# Shaping a minibinder for a UPF0122 protein

The surface our binder covers is mostly helical, with exposed leucines among charged side chains and an adjoining loop. It belongs to UPF0122 protein GCWU0000282_000305 from Lachnospiraceae, and the sequence here may be just one domain.

Target: MEKKADILDERLRISELFDYYGVLLKEGQSKLLEAYILEDLSLSEIAETEGISRQGVHDNLKRSIKQLEEFDNKLGLIKKSEEISQIADMIGKTISTCKDESLKENVLIDLVKLENIF

Starting binder, 69 residues: SPVSNRALRKVLALLKESERRWDMFDEFVETGDPRVEEAAAEAIHAADPGLTMPEIHGALQRHRRPARQ

In silico complex, binder last:
């Protein structure tokens, strides 16, 4: 259980970094990382598709992830998004007792939009 | 692939927060049984009604995928 959760946490962390900062990577780096994250391709499958060594893929992905981490160290968008999500959850709980169902629905829709702005 | 990182994060947090929900997820990972998936999704939705059922199902399916090395 704990090791599986750690693997899922790491995959999510890399996916979030890519979602925020992938546009800042060089196209070749972005392509490999997208294949790894979104298409769930193994290093060997990516290497075969791209015509490079498995070690070359590994090294490229490692450098790309490090660059994404550096971007987040400077910009902090992941932390800001978490803070927005926490506030949205608090607002959702506050409105949950509202008897006006139309108002409640509209607020909940807007909270989803706010949480997905990035 | 259409499930947002926000939904993925929220669902994973709710799975980790409850041993019962984690056990349902673990059974879904092992079996792929849609009845187990639905039970897990309903438990997650009860804990966070702000998530839609399609978001929850998408997150469960995505978190089920094995790591590829």

All structures and effects on binding are computed, not measured, and may be mistaken. Each candidate makes its swaps in the binder and is compared with the baseline, the best design so far.

## 1. L8->Y/R65->K

Q: What happens with L8->Y/R65->K, which puts a ring on helix 1 and a shorter cation on helix 4?

A: The candidate underperforms badly in silico. In the baseline, binder L8 rests on target L12, while binder R65 forms a salt bridge with target D40 and a backbone hydrogen bond to target R11. No reliable placement emerges for the candidate, so we cannot say which swap is responsible.

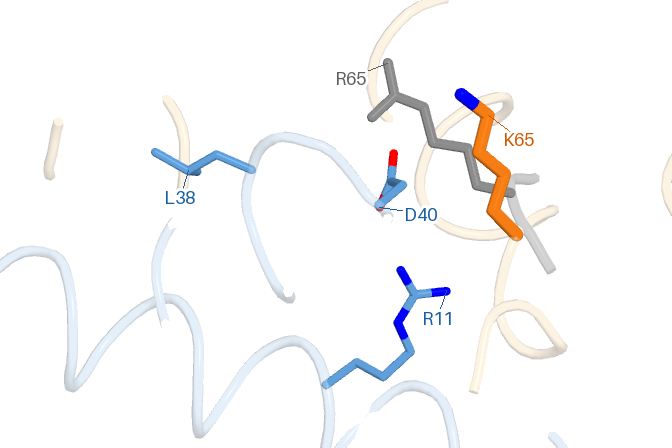
R65->K near target R11, L38 and D40, with the old side chain in gray, the new in orange and target residues in blue. These views use one predicted model apiece and draw its polar contacts as dashes; the description keeps to bonds found in a majority of the models.

## 2. F25->W/R68->Y

Q: How does the binder fare with F25->W/R68->Y, placing large aromatics on helices 2 and 4?

A: It is less likely to bind, by the model. Binder F25 lies against target L8, and binder R68 runs along the target's D40–S42 loop and pairs with E45. The candidate's position is uncertain. Extra bulk or the missing charge could each be the cause.

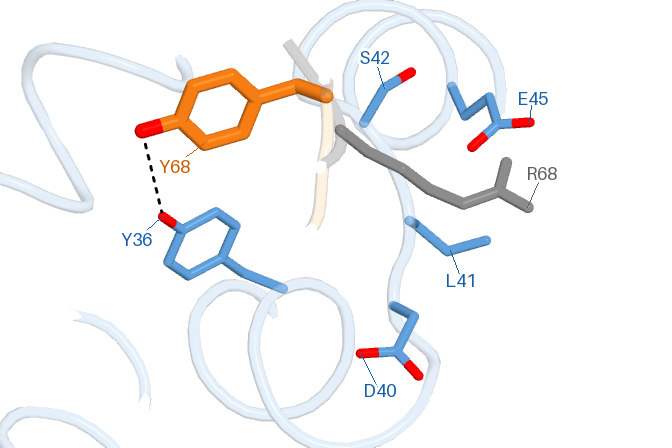
R68->Y beside target D40, L41, S42 and E45.

## 3. E19->P

Q: What does E19->P, a proline in helix 2, do?

A: This candidate is expected to be a stronger binder and becomes the baseline. Neither side chain keeps a steady hold on the target, so contacts do not explain the gain. Proline restricts the backbone and may help set the binder's shape.

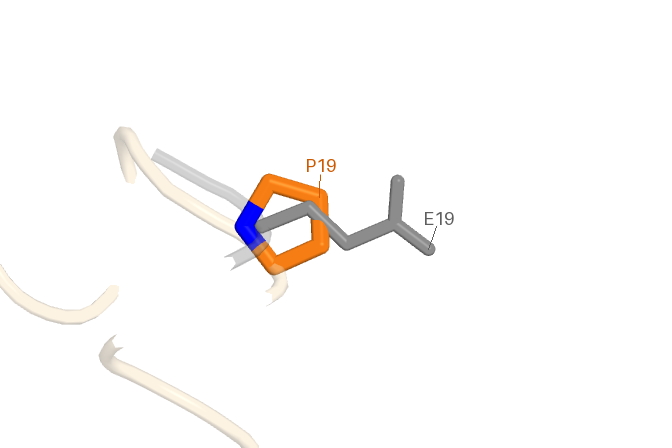
E19->P, with no target residue near enough to draw.

## 4. H63->F

Q: What about H63->F, trading a polar ring for a hydrophobic one on helix 4?

A: It performs about the same in silico, and the baseline stays. Both rings sit on target L8. Binder N5 gains a hydrogen bond to target D19, but binder K10 loses its salt bridge to target D89, and binder R65 and R68 lose backbone-mediated bonds. These changes may offset one another.

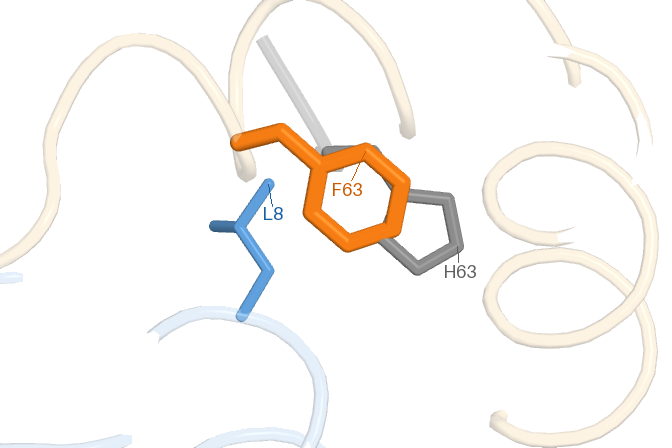
H63->F next to target L8.

## 5. L8->K

Q: What follows from L8->K, which adds a charge to helix 1?

A: We expect a weaker binder. Where leucine packs on target L12, lysine only grazes target L12 and S15. Binder H63 also loses touch with target L8, and binder N5 gives up its bond to the target S15 backbone while gaining one to D19. In this setting, the hydrophobic packing seems to loosen.

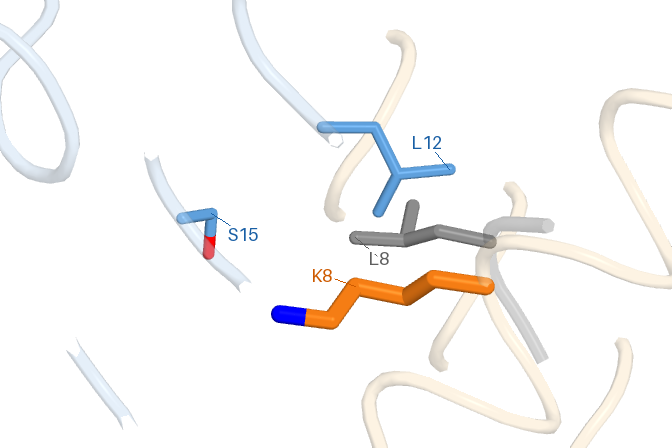
L8->K near target L12 and S15.

## 6. R6->E

Q: How does R6->E, a charge reversal on helix 1, turn out?

A: By the model, binding becomes less likely. Binder R6 packs and pairs with target E115, whereas glutamate finds no lasting partner, plausibly because like charges repel. Salt bridges from binder K10 to target D89 and binder R68 to target E45 also disappear.

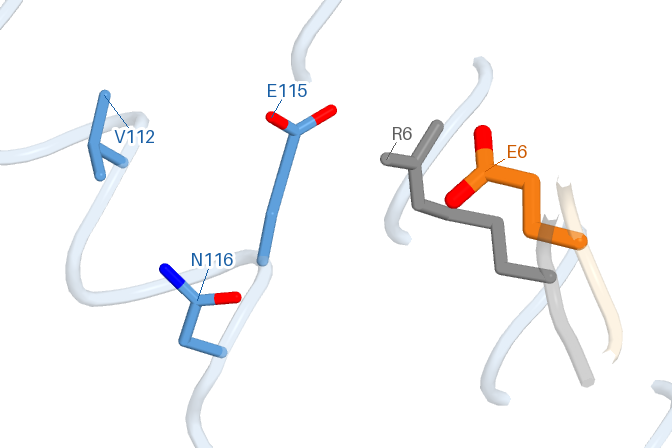
R6->E near target V112, E115 and N116.

## 7. R9->H

Q: What is the effect of R9->H, a shorter side chain on helix 1?

A: It underperforms in silico. Histidine still touches target L12, but offers target E16 a hydrogen bond in place of arginine's salt bridge. Binder N5 also trades its bonds to target S15 for one to D19. This acidic spot probably prefers a long, fully charged partner to a mostly neutral ring.

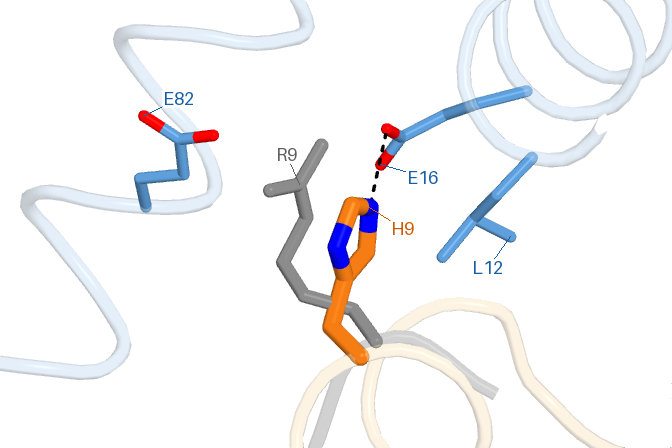
R9->H beside target L12 and E16.

## 8. R6->G/D26->V

Q: What comes of R6->G/D26->V, removing a charge from each of helices 1 and 2?

A: A much weaker binder is expected. The baseline pairs binder R6 with target E115 and binder D26 with target K4. Neither new residue can form a salt bridge, and the candidate has no dependable binding position. Glycine and valine also suit helices poorly, so either swap could do the damage.

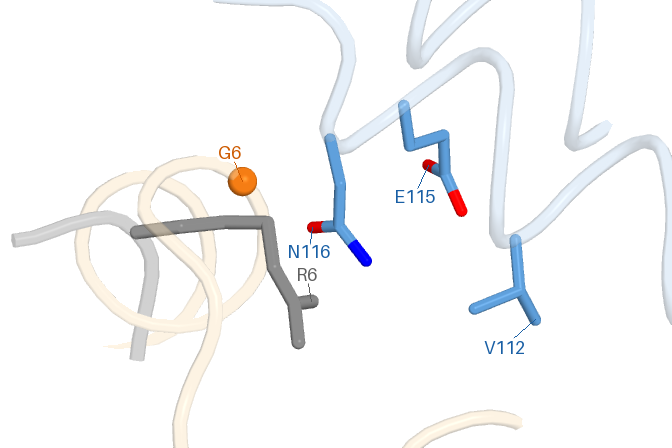
R6->G near target V112, E115 and N116.

## 9. K10->Q/R65->Y

Q: How does K10->Q/R65->Y do, with neutral polar groups on helices 1 and 4?

A: The model makes it far less likely to bind. In the baseline, binder K10 pairs with target D89 and E115, and binder R65 lies against target D40. The candidate cannot be placed with confidence. Removing cations near acidic residues may be costly, but the swaps are not tested separately.

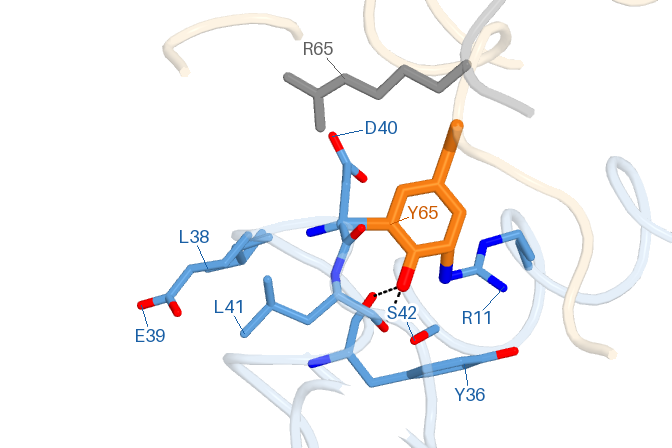
R65->Y among target R11, E39, D40 and L41.

## 10. P66->V

Q: What does P66->V, taking a proline out of helix 4, bring?

A: It outperforms the baseline in silico and replaces it. Proline makes no stable contact, while valine packs on target L8 and R11. The binder shifts, bringing its N5 against target L12 and D19 and its R62 against target D40. It gives up the salt bridges from binder R6 to target E115 and binder K10 to target D89. Better packing apparently outweighs them, and restoring a backbone NH may also help the helix.

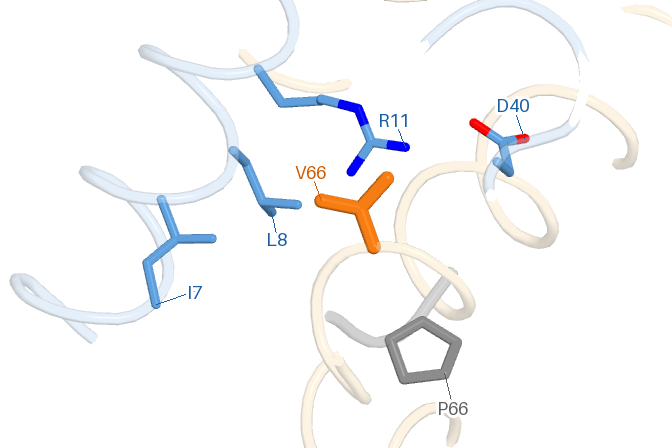
P66->V beside target I7, L8, R11 and D40.

## 11. L8->K/H63->F

Q: What happens when L8->K/H63->F combines these swaps on helices 1 and 4 of the current baseline?

A: The pair is more likely to bind, by the model, and both swaps are carried forward. Binder K8 now packs on target L12 as leucine did, presumably through its hydrocarbon stem, and binder F63 keeps the contact with target L8. Binder R6 and R62 gain hydrogen bonds to the backbones of target E115 and L38, respectively, and binder V66 reaches target D40.

Neither swap helped alone before P66->V. They may cooperate, or the shifted binder may accommodate them differently, so neither gets sole credit.

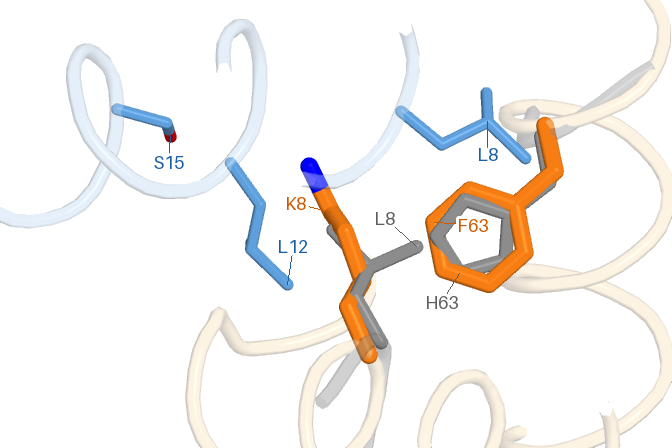
L8->K/H63->F with target L8, L12 and S15.

## 12. F63->W

Q: What about F63->W, enlarging the ring on helix 4?

A: The expectation is a weaker binder. Tryptophan extends beyond target L8 to R11 and L12, but binder N5 and K8 both lose target L12, and binder R6 loses its bond to target E115. The larger ring seems to gain its contacts by crowding helix 1.

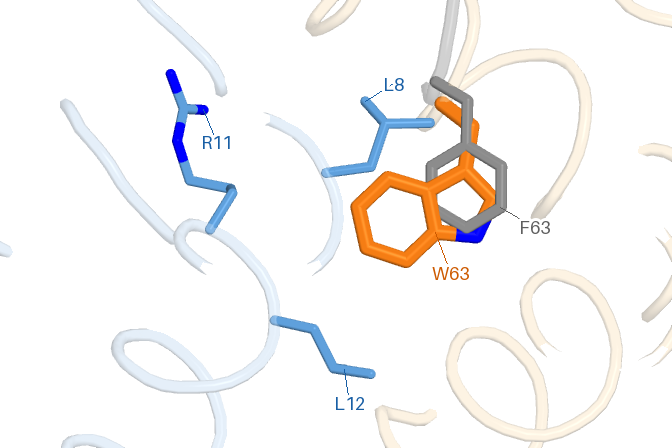
F63->W beside target L8, R11 and L12.

## 13. R62->Y

Q: How does R62->Y, an aromatic in place of a cation on helix 4, compare?

A: In silico, it underperforms. Arginine hydrogen-bonds to the backbone of target I37 and L38 and forms a salt bridge with target D40. Tyrosine merely rests on that aspartate, and binder V66 loses contact with it. Backbone carbonyls beside an acid likely suit arginine's charged, hydrogen-donating tip better.

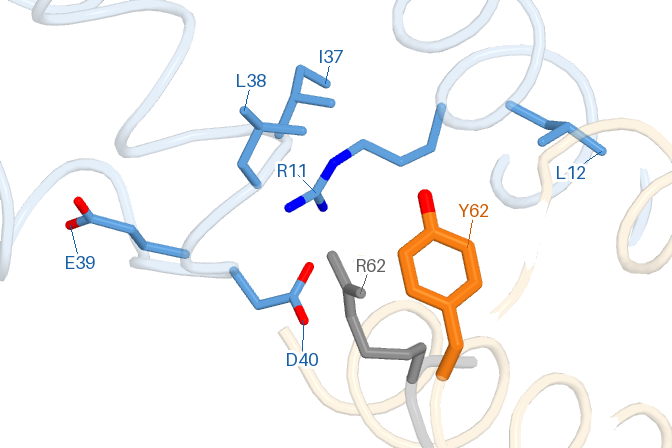
R62->Y near target I37, L38, E39 and D40.

## 14. D26->T/F63->W

Q: Where does D26->T/F63->W, changing helices 2 and 4 together, leave us?

A: It leaves a candidate expected to be a far weaker binder. Threonine touches target M1 instead of pairing with target K4. Tryptophan again spreads over target L8, R11 and L12 as binder N5 and K8 lose target L12, and binder R9 loses a salt bridge to target D9. The drop exceeds that of F63->W alone, suggesting that threonine adds a cost in this combination.

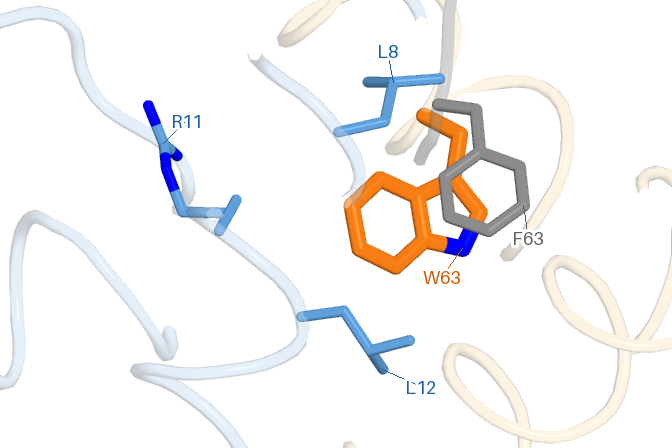
F63->W with target L8, R11 and L12.

## 15. N5->H

Q: What results from N5->H, putting a ring early in helix 1?

A: According to the model, it is less likely to bind. Binder N5 hydrogen-bonds to target D19 and to both the side chain and backbone of target S15. Histidine keeps the D19 bond but loses those to S15, along with the packing on target L12. The compact amide appears to fit this polar spot better.

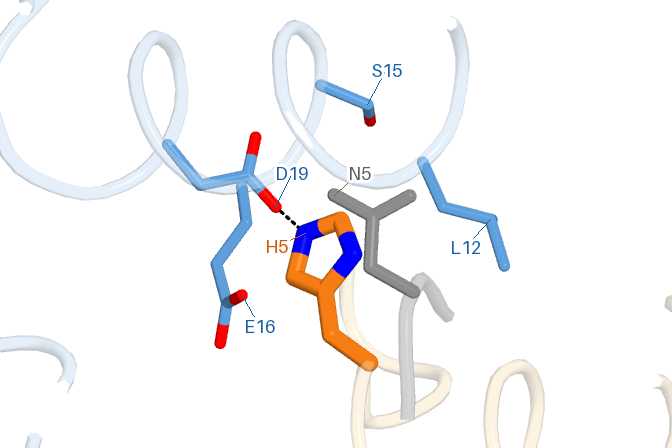
N5->H among target L12, S15, E16 and D19.

## 16. D26->Q

Q: What does D26->Q, an amide in place of an acid on helix 2, change?

A: The candidate is expected to bind about as well as the baseline, which stays. Aspartate's salt bridge to target K4 gives way to a glancing contact, so that bridge seems dispensable. The trouble in candidates containing valine or threonine here may therefore involve their branching next to the backbone, though neither is tested alone.

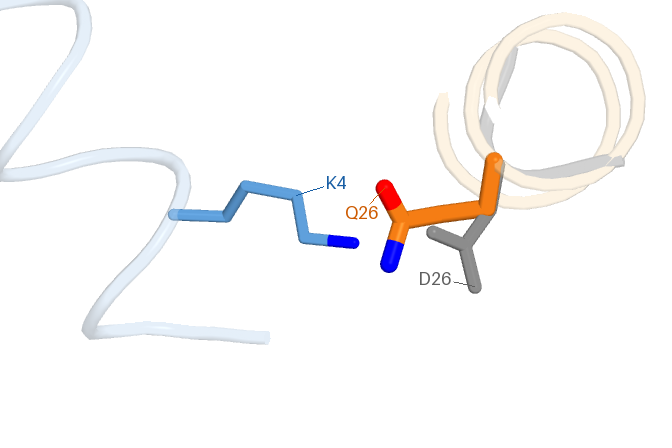
D26->Q near target K4.

## What the target asks of a binder

The best design is candidate 11, carrying L8->K/E19->P/H63->F/P66->V. It far outperforms the starting binder in silico, and its interface is predicted with confidence.

Its sequence: SPVSNRAKRKVLALLKESPRRWDMFDEFVETGDPRVEEAAAEAIHAADPGLTMPEIHGALQRFRRVARQ

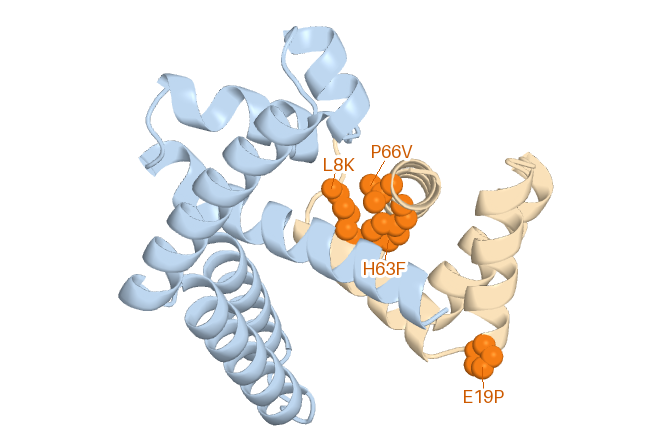
The whole final complex, with the target in pale blue, the binder in pale orange and side chains that differ from the start as orange spheres.

The predictions favor close hydrophobic packing around target L8, supplied by binder L12, F25, F63 and V66. Binder W22, never varied, covers target M1, K4 and A5. Target L12 accepts the stem of binder K8, though lysine succeeds only alongside F63 and V66.

Around this core, they favor a small amide at binder position 5 for target S15 and D19, arginine at 9 for target D9 and E16, and arginine at 62 for target D40 and the nearby backbone. Binder R65 also engages target D40 and E45, but is never changed alone. Proline is favored at binder position 19, away from the interface, while position 26 accepts aspartate or glutamine.

The predictions argue against an acid at binder position 6, histidine at 5 or 9, tyrosine at 62, tryptophan at 63 and proline at 66. A side chain that touches more of this target can still make a poorer design if its neighbors lose their own contacts.